# Antibody substitutions against PTS galactitol transporter subunit IIB

A cysteine leading into a glycine-rich loop is the most distinctive residue of this site on PTS galactitol transporter subunit IIB, from an Actinomycetes bacterium. Around it lie other loops and helices bearing hydrophobic side chains. The binder is an antibody Fv. All structures and binding effects here are model predictions, not experimental findings.

Target sequence: MNTEKNRKKKILCSCGTGIASCSFISSEIEKLLAENGVDAEIIKCRMSDINDYCRKVDLIISTAQLPPSIDKTKISGIPFITGNNLEETKEEILKFFGK

Starting design: VH: QVQLVQSGAEVKKPGSSVKVSCKASGGSLINYPVGWVRQAPGQGLEWVGSVLPLKGATNYARKFQGRVTITADKSSNIAYMELTSLRFEDTAVYYCARDVNPVDPNEEIYIIEGMDVWGQGTTVTVSS VL: QSALTQPPSASGSPGQSVTISCTGTYNDDVRYFAVSWYQQHAGKVPKLMIFEDDQRPSGVPDRFSGSKSGNTASLTVSGLQAEDEADYYCSSVEVRTGRVVFGGGTKLTVL

Predicted starting complex, target first:
């Protein structure tokens, strides 16, 4: 069975607190994915640009609530900053990638 | 152009409390984290805590947890820092400062990314 | 003790470059991000020189640059001028708590 699971998936990292937060979160996600054999591209944008990017990605990681018009899977990036529910969040991300 | 003006110098006894105000003009504090930083005579900068006025969310340095309360009055564009159980070691200049970036209204956390607008400082002297 | 270690002093001659380091402690599992740098002349309020590791606020000359590699951030002042003589503080955000930490400061002398 040849499915879209075999093509490289894209993650959008978007935070309303500035680019440094998303750079940190994306680095942590890259480490998680590498440790689990997942190959994905991570794209960063400002929240103000999220509508331009959301159609181009498979998963959104964000510290903010998304506009209701966005119909995309979102996982909160907040646990990477706070440490609260971090392991649960990592599991949720890995489940998205079938792990 | 935003400016931060702080309340005047205070002389306090050990064990008392102080409340310093920080009023913004020429711009709003509502969506910007406001930090409080102190500097004891001849010493470096030390973060006390912060508030995001829109949501009232606060964060305090571990050493001040339990002794500091940071608040904001959105309608008056004023932030406050109250420090209780004052000690001689609390003698310092206390600064308020606004973060460089506003926080998106839909954001569920905030961080201090860099404080670019500073108040003039408030000297608090704790003396018996 | 500050969790961010800076050298207590640095010096250079006019026109040269000076780099000031800011390093997180080894005994701390806590990680830091969102580095900022502040300049403070004697008797003056601090001035933001760098935020978000390497961004300059409007009005800060491009001879001030920031960088970060691993657990160490650096402020580089090129084309050193007499008015650059000041105290310099790094600051960063502690992961997990969101708490801000300042380094102990570096007194930069222009010879």
């Amino acid at each position: 069975m040849n499915t879209e699971k075999n093509r490289k998936k894209k993650i959008l990292c978007s935070c309303g607190t500035g680019i440094a937060s998303c750079s940190f979160i994306s680095s942590e996600i890259e480490k998680l994915l590498a440790e689990n054999g997942v190959d994905a591209e991570i794209i960063k944008c400002r929240m103000s640009d999220i509508n331009d990017y959301c159609r181009k990605v498979d998963l959104i990681i964000s510290t903010a609530q998304l506009p209701p018009s966005i119909d995309k899977t979102k996982i909160s990036g907040i646990p990477f900053i706070t440490g609260n529910n971090l392991e649960e969040t990592k599991e949720e991300i890995l489940k998205f990638f079938g792990k | 152009q935003v400016q931060l003006v702080q309340s005047g110098a205070e002389v306090k006894k050990p064990g008392s409390s102080v409340k310093v105000s920080c009023k913004a003009s020429g711009g709003s504090l509502i969506n910007y984290p406001v930090g409080w930083v102190r500097q004891a005579p001849g010493q470096g900068l030390e973060w006390v805590g912060s508030v995001l006025p829109l949501k009232g969310a606060t964060n305090y340095a571990r050493k001040f947890q339990g002794r500091v309360t940071i608040t904001a009055d959105k309608s008056s564009n004023i932030a406050y820092m109250e420090l209780t159980s004052l000690r001689f070691e609390d003698t310092a200049v206390y600064y308020c400062a606004r973060d460089v970036n506003p926080v998106d209204p839909n954001e569920e956390i905030y961080i201090i990314e860099g404080m670019d607008v500073w108040g003039q400082g408030t000297t608090v002297t704790v003396s018996s | 003790q500050s969790a961010l270690t800076q050298p207590p002093s640095a010096s250079g001659s006019p026109g040269q470059s000076v780099t000031i380091s800011c390093t997180g402690t080894y005994n701390d599992d806590v990680r830091y991000f969102a580095v900022s740098w502040y300049q403070q002349h004697a008797g003056k309020v601090p001035k933001l020189m760098i935020f978000e590791d390497d961004q300059r606020p409007s009005g800060v000359p491009d001879r001030f640059s920031g960088s970060k590699s691993g657990n160490t951030a650096s402020l580089t002042v090129s084309g050193l001028q007499a008015e650059d003589e000041a105290d310099y503080y790094c600051s960063s955000v502690e992961v997990r708590t969101g708490r801000v930490v300042f380094g102990g400061g570096t007194k930069l002398t222009v010879l």

Numbering runs sequentially along each chain and follows no antibody scheme. Binder residues are labelled heavy or light. At the start, heavy CDR-H3 lies along the target's Gly16 to Gly18 and Thr63 to Gln65, while the light chain faces the target's Phe24, Glu28 and Ile81. Each design is built on and compared with the running best, initially the starting design.

## 1. Heavy Glu108 and light Phe33

With lysine in place of heavy Glu108 (CDR-H3) and methionine in place of light Phe33 (CDR-L1), the design ranks higher and becomes the running best. The lysine keeps the backbone hydrogen bond to target Thr63 and the contacts with target Gln65 and Ile78. The flexible methionine stays against target Phe24 and Ile81 but leaves Ser21. Nearby, light Val95 reaches target Ile81, and light Arg96 trades its backbone-to-backbone bond for side-chain hydrogen bonds to the backbone of target Phe80 and Ile81. A closer fit there may explain the gain, but neither substitution can be credited alone.

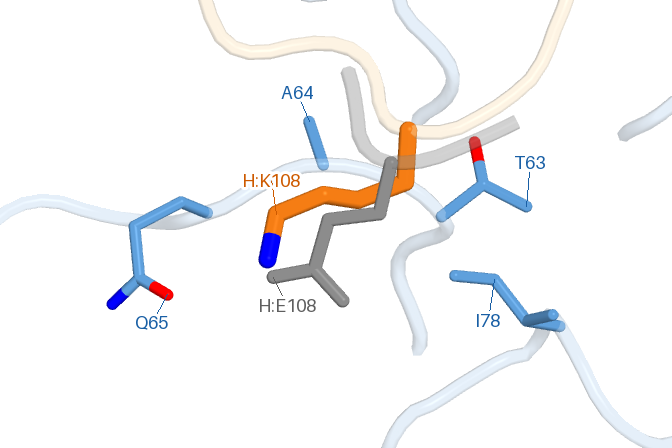
Lysine (orange) in place of heavy Glu108 (gray), with target Thr63, Ala64, Gln65 and Ile78 (blue). The close-ups each come from a single predicted structure, whose polar contacts are dashed; a bond that most other predictions lack is treated as absent in the text.

## 2. Heavy Tyr110 and light Ala34

Phenylalanine in place of heavy Tyr110 (CDR-H3), together with proline in place of light Ala34 (CDR-L1), is predicted to weaken binding greatly. The tyrosine has no lasting hold on the target, and the alanine only grazes target Ala20. The variant cannot be placed reliably, so its contacts offer no explanation. Proline might distort its loop, but its effect is not isolated.

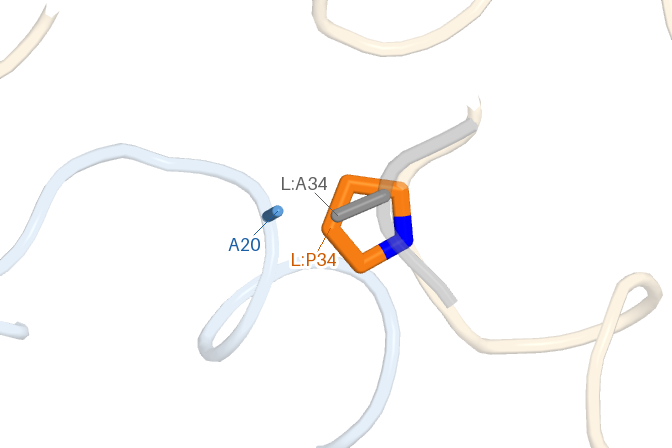
Proline in place of light Ala34 near target Ala20, with the variant overlaid on the earlier design's pose.

## 3. Heavy Asn106

Lysine in place of heavy Asn106, in CDR-H3, is predicted to bind worse. The backbone hydrogen bond to target Gln65 survives, but the close packing against that residue goes. A short, neutral amide probably nestles beside the glutamine better than a long, charged chain.

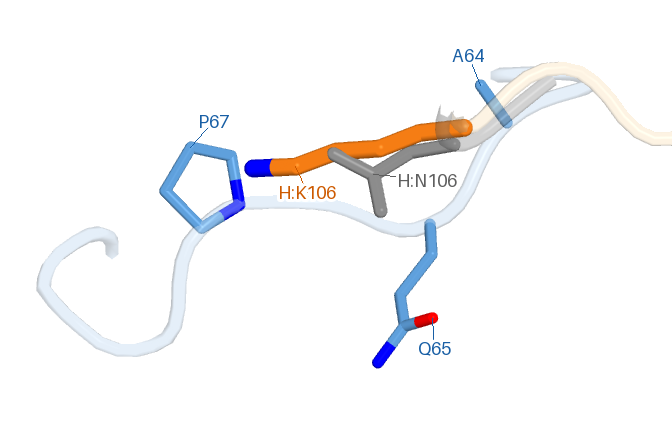
Lysine in place of heavy Asn106, with target Ala64, Gln65 and Pro67.

## 4. Heavy Ile109

Predicted binding is weaker with threonine in place of heavy Ile109, also in CDR-H3. The isoleucine rests against target Thr63 and Ile81. The smaller, polar threonine instead meets target Ile78 and Pro79 and hydrogen-bonds to target Thr82 and Asn84. The binder moves, and heavy Asp104 and Asn106 lose their backbone bonds to target Gly16 and Gln65. The isoleucine's hydrophobic fit seems to keep the loop in register.

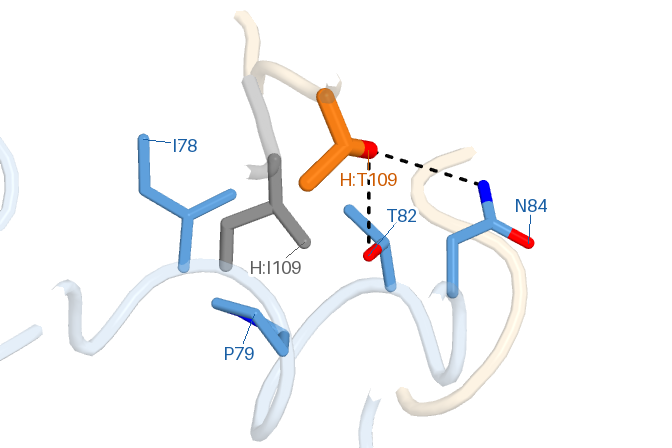
Threonine in place of heavy Ile109, with target Ile78, Pro79, Thr82 and Asn84 and the old binder overlaid on the new pose.

## 5. Heavy Glu107

The design with threonine in place of heavy Glu107 ranks far lower. This CDR-H3 glutamate hydrogen-bonds to the backbone of target Gly16 and to target Thr63, lying against both. Threonine keeps only its packing against Gly16. Backbone amides in glycine-rich loops often cradle anions, and threonine probably lacks both the charge and the reach to serve.

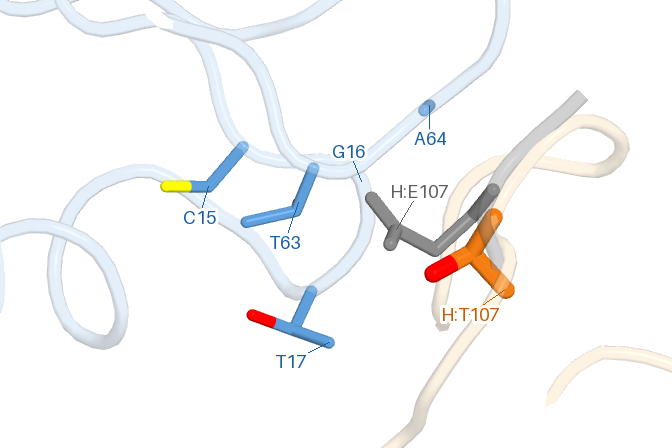
Threonine in place of heavy Glu107, with target Cys15, Gly16, Thr17, Thr63 and Ala64.

## 6. Heavy Tyr110

Isoleucine in place of heavy Tyr110 leaves predicted binding about the same, and the running best stands. Neither residue engages the target consistently. The aromatic ring appears dispensable, which points toward the proline as the problem in design 2 without proving it.

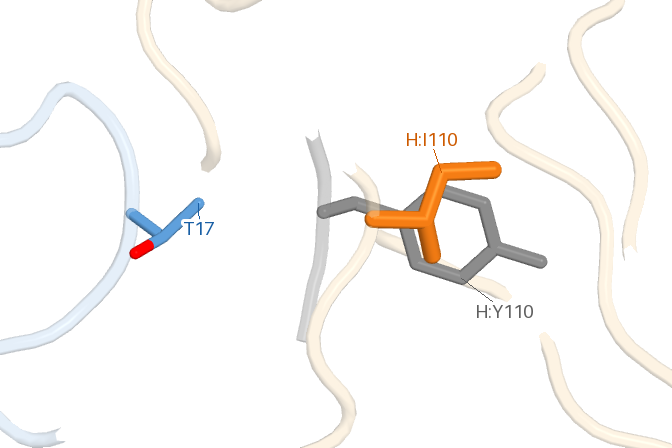
Isoleucine in place of heavy Tyr110, with target Thr17.

## 7. Light Glu52

Phenylalanine in place of light Glu52, in CDR-L2, is predicted to bind far worse. In the running best, the glutamate touches target Ile19 and forms a salt bridge with target Arg46. The ring gives up that bridge and spreads across target Ile19, Ala20 and Ser23. The wider contact does not pay, perhaps because the ring crowds this helix.

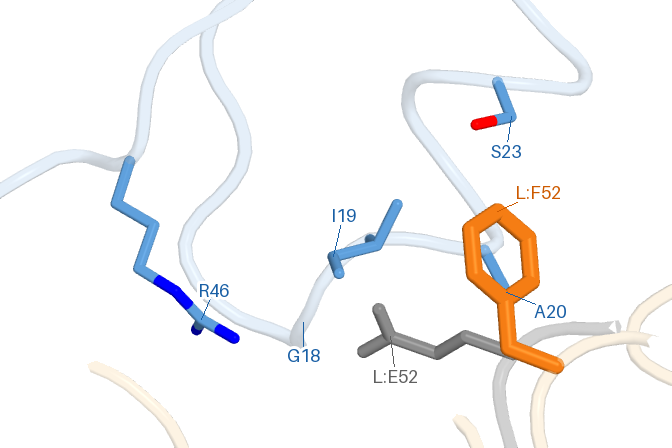
Phenylalanine in place of light Glu52, with target Gly18, Ile19, Ala20, Ser23 and Arg46.

## 8. Light Arg31

With lysine in place of light Arg31, in CDR-L1, the ranking barely moves and the substitution is not kept. Both side chains lie against target Phe24, form a salt bridge with target Glu28 and sit near the like charge of target Lys31. One long cation appears to stand in for the other.

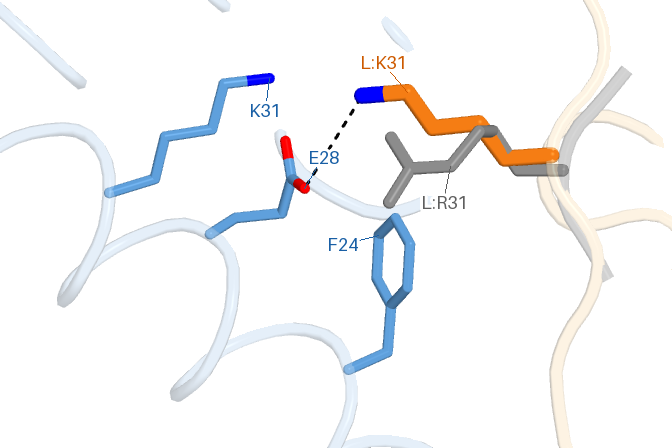
Lysine in place of light Arg31, with target Phe24, Glu28 and Lys31.

## 9. Heavy Glu107

Arginine in place of heavy Glu107 is predicted to weaken binding. The hydrogen bonds to target Gly16 and Thr63 disappear, and the arginine merely brushes target Cys15, Thr17, Gly18 and Ala64. Heavy Asp104 also lets go of target Gly16, and heavy Ile109 of target Ile81. Length alone seems insufficient where the target favors a hydrogen-bond acceptor.

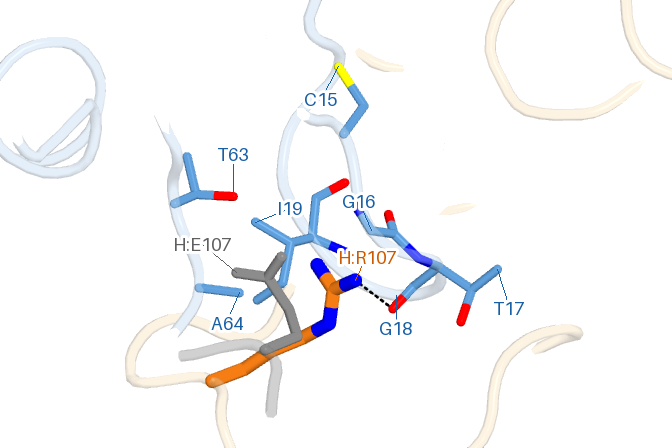
Arginine in place of heavy Glu107, with target Cys15 to Ile19, Thr63 and Ala64.

## 10. Light Arg31

Methionine in place of light Arg31 makes no clear difference to predicted binding and is not carried forward. It keeps the contact with target Phe24 while shedding both the salt bridge to target Glu28 and the nearby repulsion from target Lys31. Those charge effects may roughly cancel, leaving the side chain's nonpolar length as the useful part.

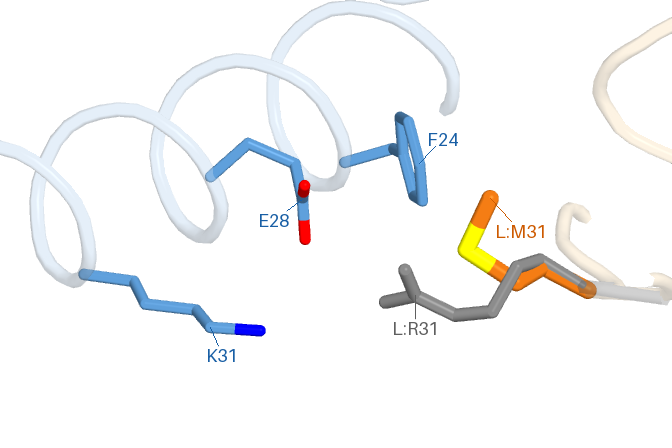
Methionine in place of light Arg31, with target Phe24, Glu28 and Lys31.

## 11. Heavy Pro102 and heavy Ile109

Combining valine in place of heavy Pro102 with phenylalanine in place of heavy Ile109, both in CDR-H3, gives a design that ranks far lower. The proline's faint contact with target Gly16 and Thr17 fades. The phenylalanine keeps target Ile81 but swaps Thr63 for Thr82. As in design 4, the binder repositions and loses backbone bonds to target Gly16 and Gln65. Added bulk, a looser loop or both could be responsible.

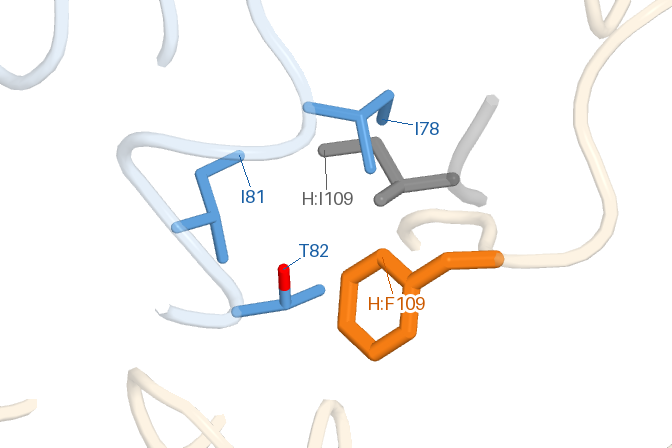
Phenylalanine in place of heavy Ile109, with target Ile78, Ile81 and Thr82 and the old binder overlaid on the new pose.

## 12. Heavy Val103

Predicted binding is essentially unchanged with isoleucine in place of heavy Val103, so the valine stays. It only skims target Gly16 and Thr17 from CDR-H3, and the isoleucine makes no regular contact. Heavy Asn101, Pro102 and Asp104 gain contacts with target Thr17, which may offset the loss of the backbone bond between heavy Asp104 and target Gly16.

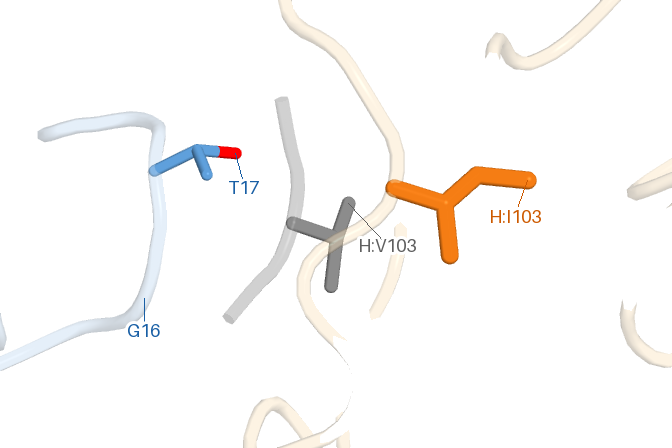
Isoleucine in place of heavy Val103, with target Gly16 and Thr17.

## 13. Light Gly98

Arginine in place of light Gly98, in CDR-L3, is predicted to strengthen binding, and this design becomes the running best. The glycine has no stable contact with the target, whereas the arginine lies against target Ile81. No new salt bridge appears, so the gain probably comes from its long side chain covering more of that hydrophobic residue.

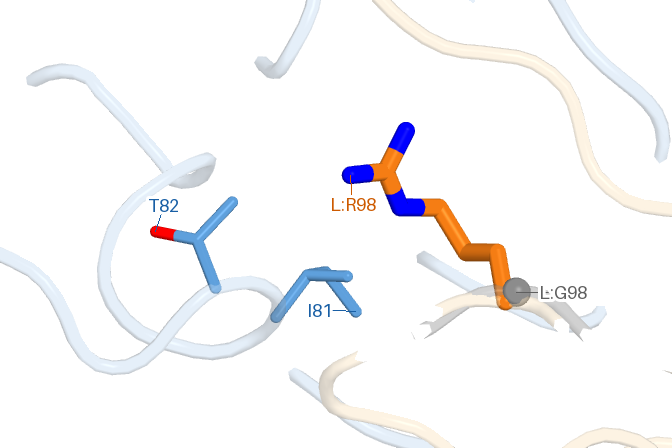
Arginine in place of light Gly98, with target Ile81 and Thr82.

## 14. Heavy Asn106 and light Val95

With histidine in place of heavy Asn106 and isoleucine in place of light Val95 (CDR-L3), the design ranks lower. The isoleucine meets target Phe24 and Ile81 just as the valine does. Like the lysine in design 3, the histidine keeps the backbone bond to target Gln65 but loses the packing. That repeated loss is a plausible cause, although the substitutions are not separated.

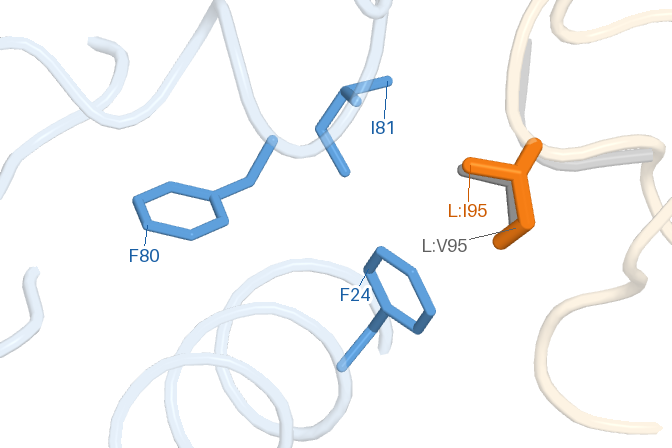
Isoleucine in place of light Val95, with target Phe24, Phe80 and Ile81.

## 15. Heavy Val103 and light Glu52

Alanine in place of heavy Val103 and proline in place of light Glu52 together rank about level with the running best, which is retained. The alanine just grazes target Thr17. The glutamate, which here lacks its earlier salt bridge, touches target Ile19, and the proline touches Ala20 instead. Light Asp53 gains a hydrogen bond to target Ser23 and a salt bridge to target Lys44, while heavy Lys108 loses its hold on target Thr63 and Gln65. An acid seems optional at light position 52, making bulk the likelier problem in design 7.

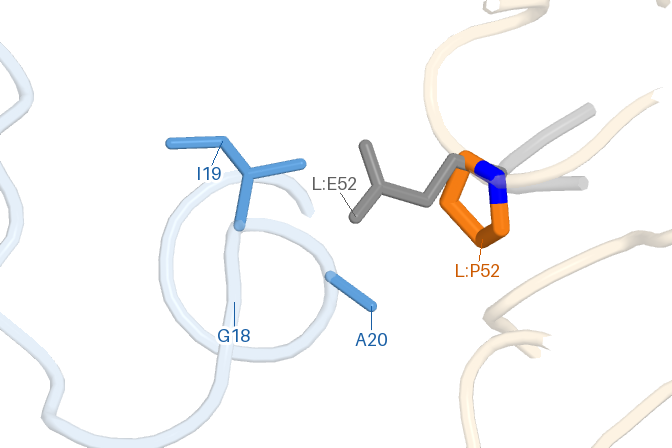
Proline in place of light Glu52, with target Gly18, Ile19 and Ala20.

## 16. Heavy Pro102

Asparagine in place of heavy Pro102 is predicted to bind worse. Both residues have only glancing contact with the target near Gly16. Farther along the loop, heavy Asn106 and Lys108 lose their backbone bonds to target Gln65 and Thr63, although heavy Asn101 gains a bond to the backbone of target Thr17. The rigid proline probably helps by shaping CDR-H3.

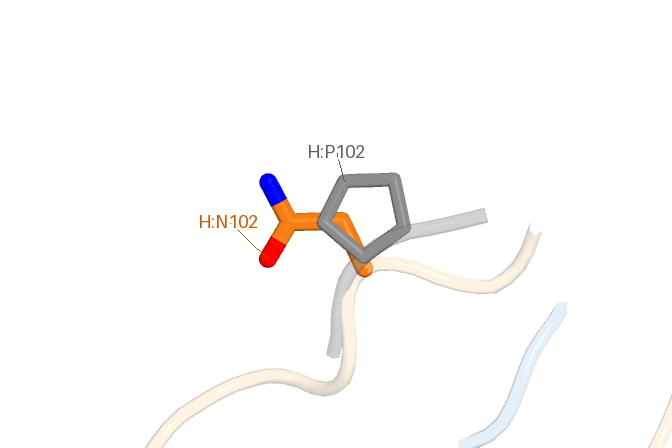
Asparagine in place of heavy Pro102, with no target residue near enough to be drawn.

## 17. Light Arg96

Predicted binding is far weaker with asparagine in place of light Arg96, in CDR-L3. The arginine hydrogen-bonds to the backbone of target Phe80 and Ile81 and lies over target Thr82 and Gly83. Asparagine still touches Thr82 and bonds to the backbone of Ile81 and Gly83, but misses Phe80. Heavy Lys108 and Ile109 also lose contacts with target Thr63. Arginine's reach and hydrogen-bond donors likely suit the exposed carbonyls at this helix end.

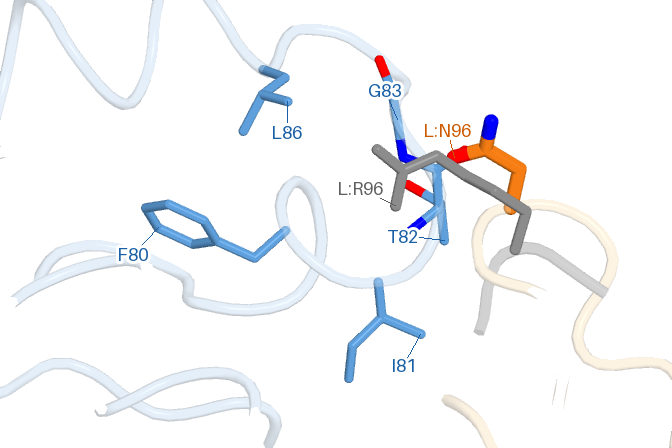
Asparagine in place of light Arg96, with target Phe80 to Gly83 and Leu86.

## 18. Heavy Glu107

Leucine in place of heavy Glu107 ranks far lower. It settles against target Ile19 and Ala64, and its nonpolar side chain cannot reproduce the hydrogen bonds to target Gly16 and Thr63. Heavy Asp104 also loses target Gly16 and Met47. As with threonine and arginine, the missing carboxylate is the likely cause.

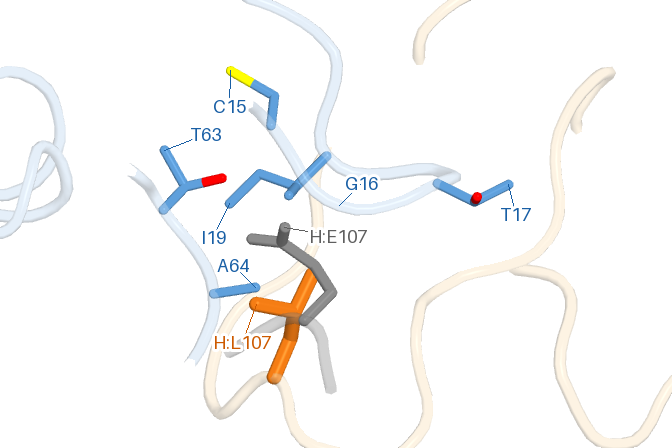
Leucine in place of heavy Glu107, with target Cys15, Gly16, Thr17, Ile19, Thr63 and Ala64.

## The overall best design

Design 13 is the overall best, ranking far higher than the start with a confidently predicted interface. It carries lysine in place of heavy Glu108, methionine in place of light Phe33 and arginine in place of light Gly98.

Final design: VH: QVQLVQSGAEVKKPGSSVKVSCKASGGSLINYPVGWVRQAPGQGLEWVGSVLPLKGATNYARKFQGRVTITADKSSNIAYMELTSLRFEDTAVYYCARDVNPVDPNEKIYIIEGMDVWGQGTTVTVSS VL: QSALTQPPSASGSPGQSVTISCTGTYNDDVRYMAVSWYQQHAGKVPKLMIFEDDQRPSGVPDRFSGSKSGNTASLTVSGLQAEDEADYYCSSVEVRTRRVVFGGGTKLTVL

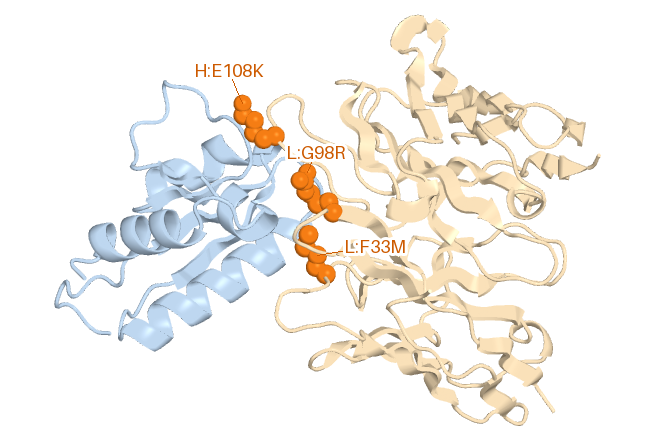
The whole final complex, with the target pale blue, the binder pale orange and side chains that differ from the start as orange spheres.

## What the target wants from a binder

Around target Gly16 and Thr63, the predictions favor glutamate at heavy position 107 over small polar, basic or hydrophobic replacements. They also favor a CDR-H3 whose Asp104, Asn106 and Lys108 pair backbone to backbone with target Gly16, Gln65 and Thr63. That arrangement fares best with proline at heavy 102, a compact amide at heavy 106 and a medium-sized hydrophobic isoleucine at heavy 109.

Around target Phe24 and Ile81, the predictions favor nonpolar cover from light Met33, Val95 and the long side chain of Arg98, with light Arg96 donating hydrogen bonds to the target backbone. Light position 31 accepts long side chains with or without positive charge, and heavy positions 103 and 110 show some tolerance.

The predictions argue against removing the carboxylate at heavy 107, shortening light Arg96, putting a bulky ring at light 52 or displacing CDR-H3. Proline at light 34 is also suspect, though it is never tested alone.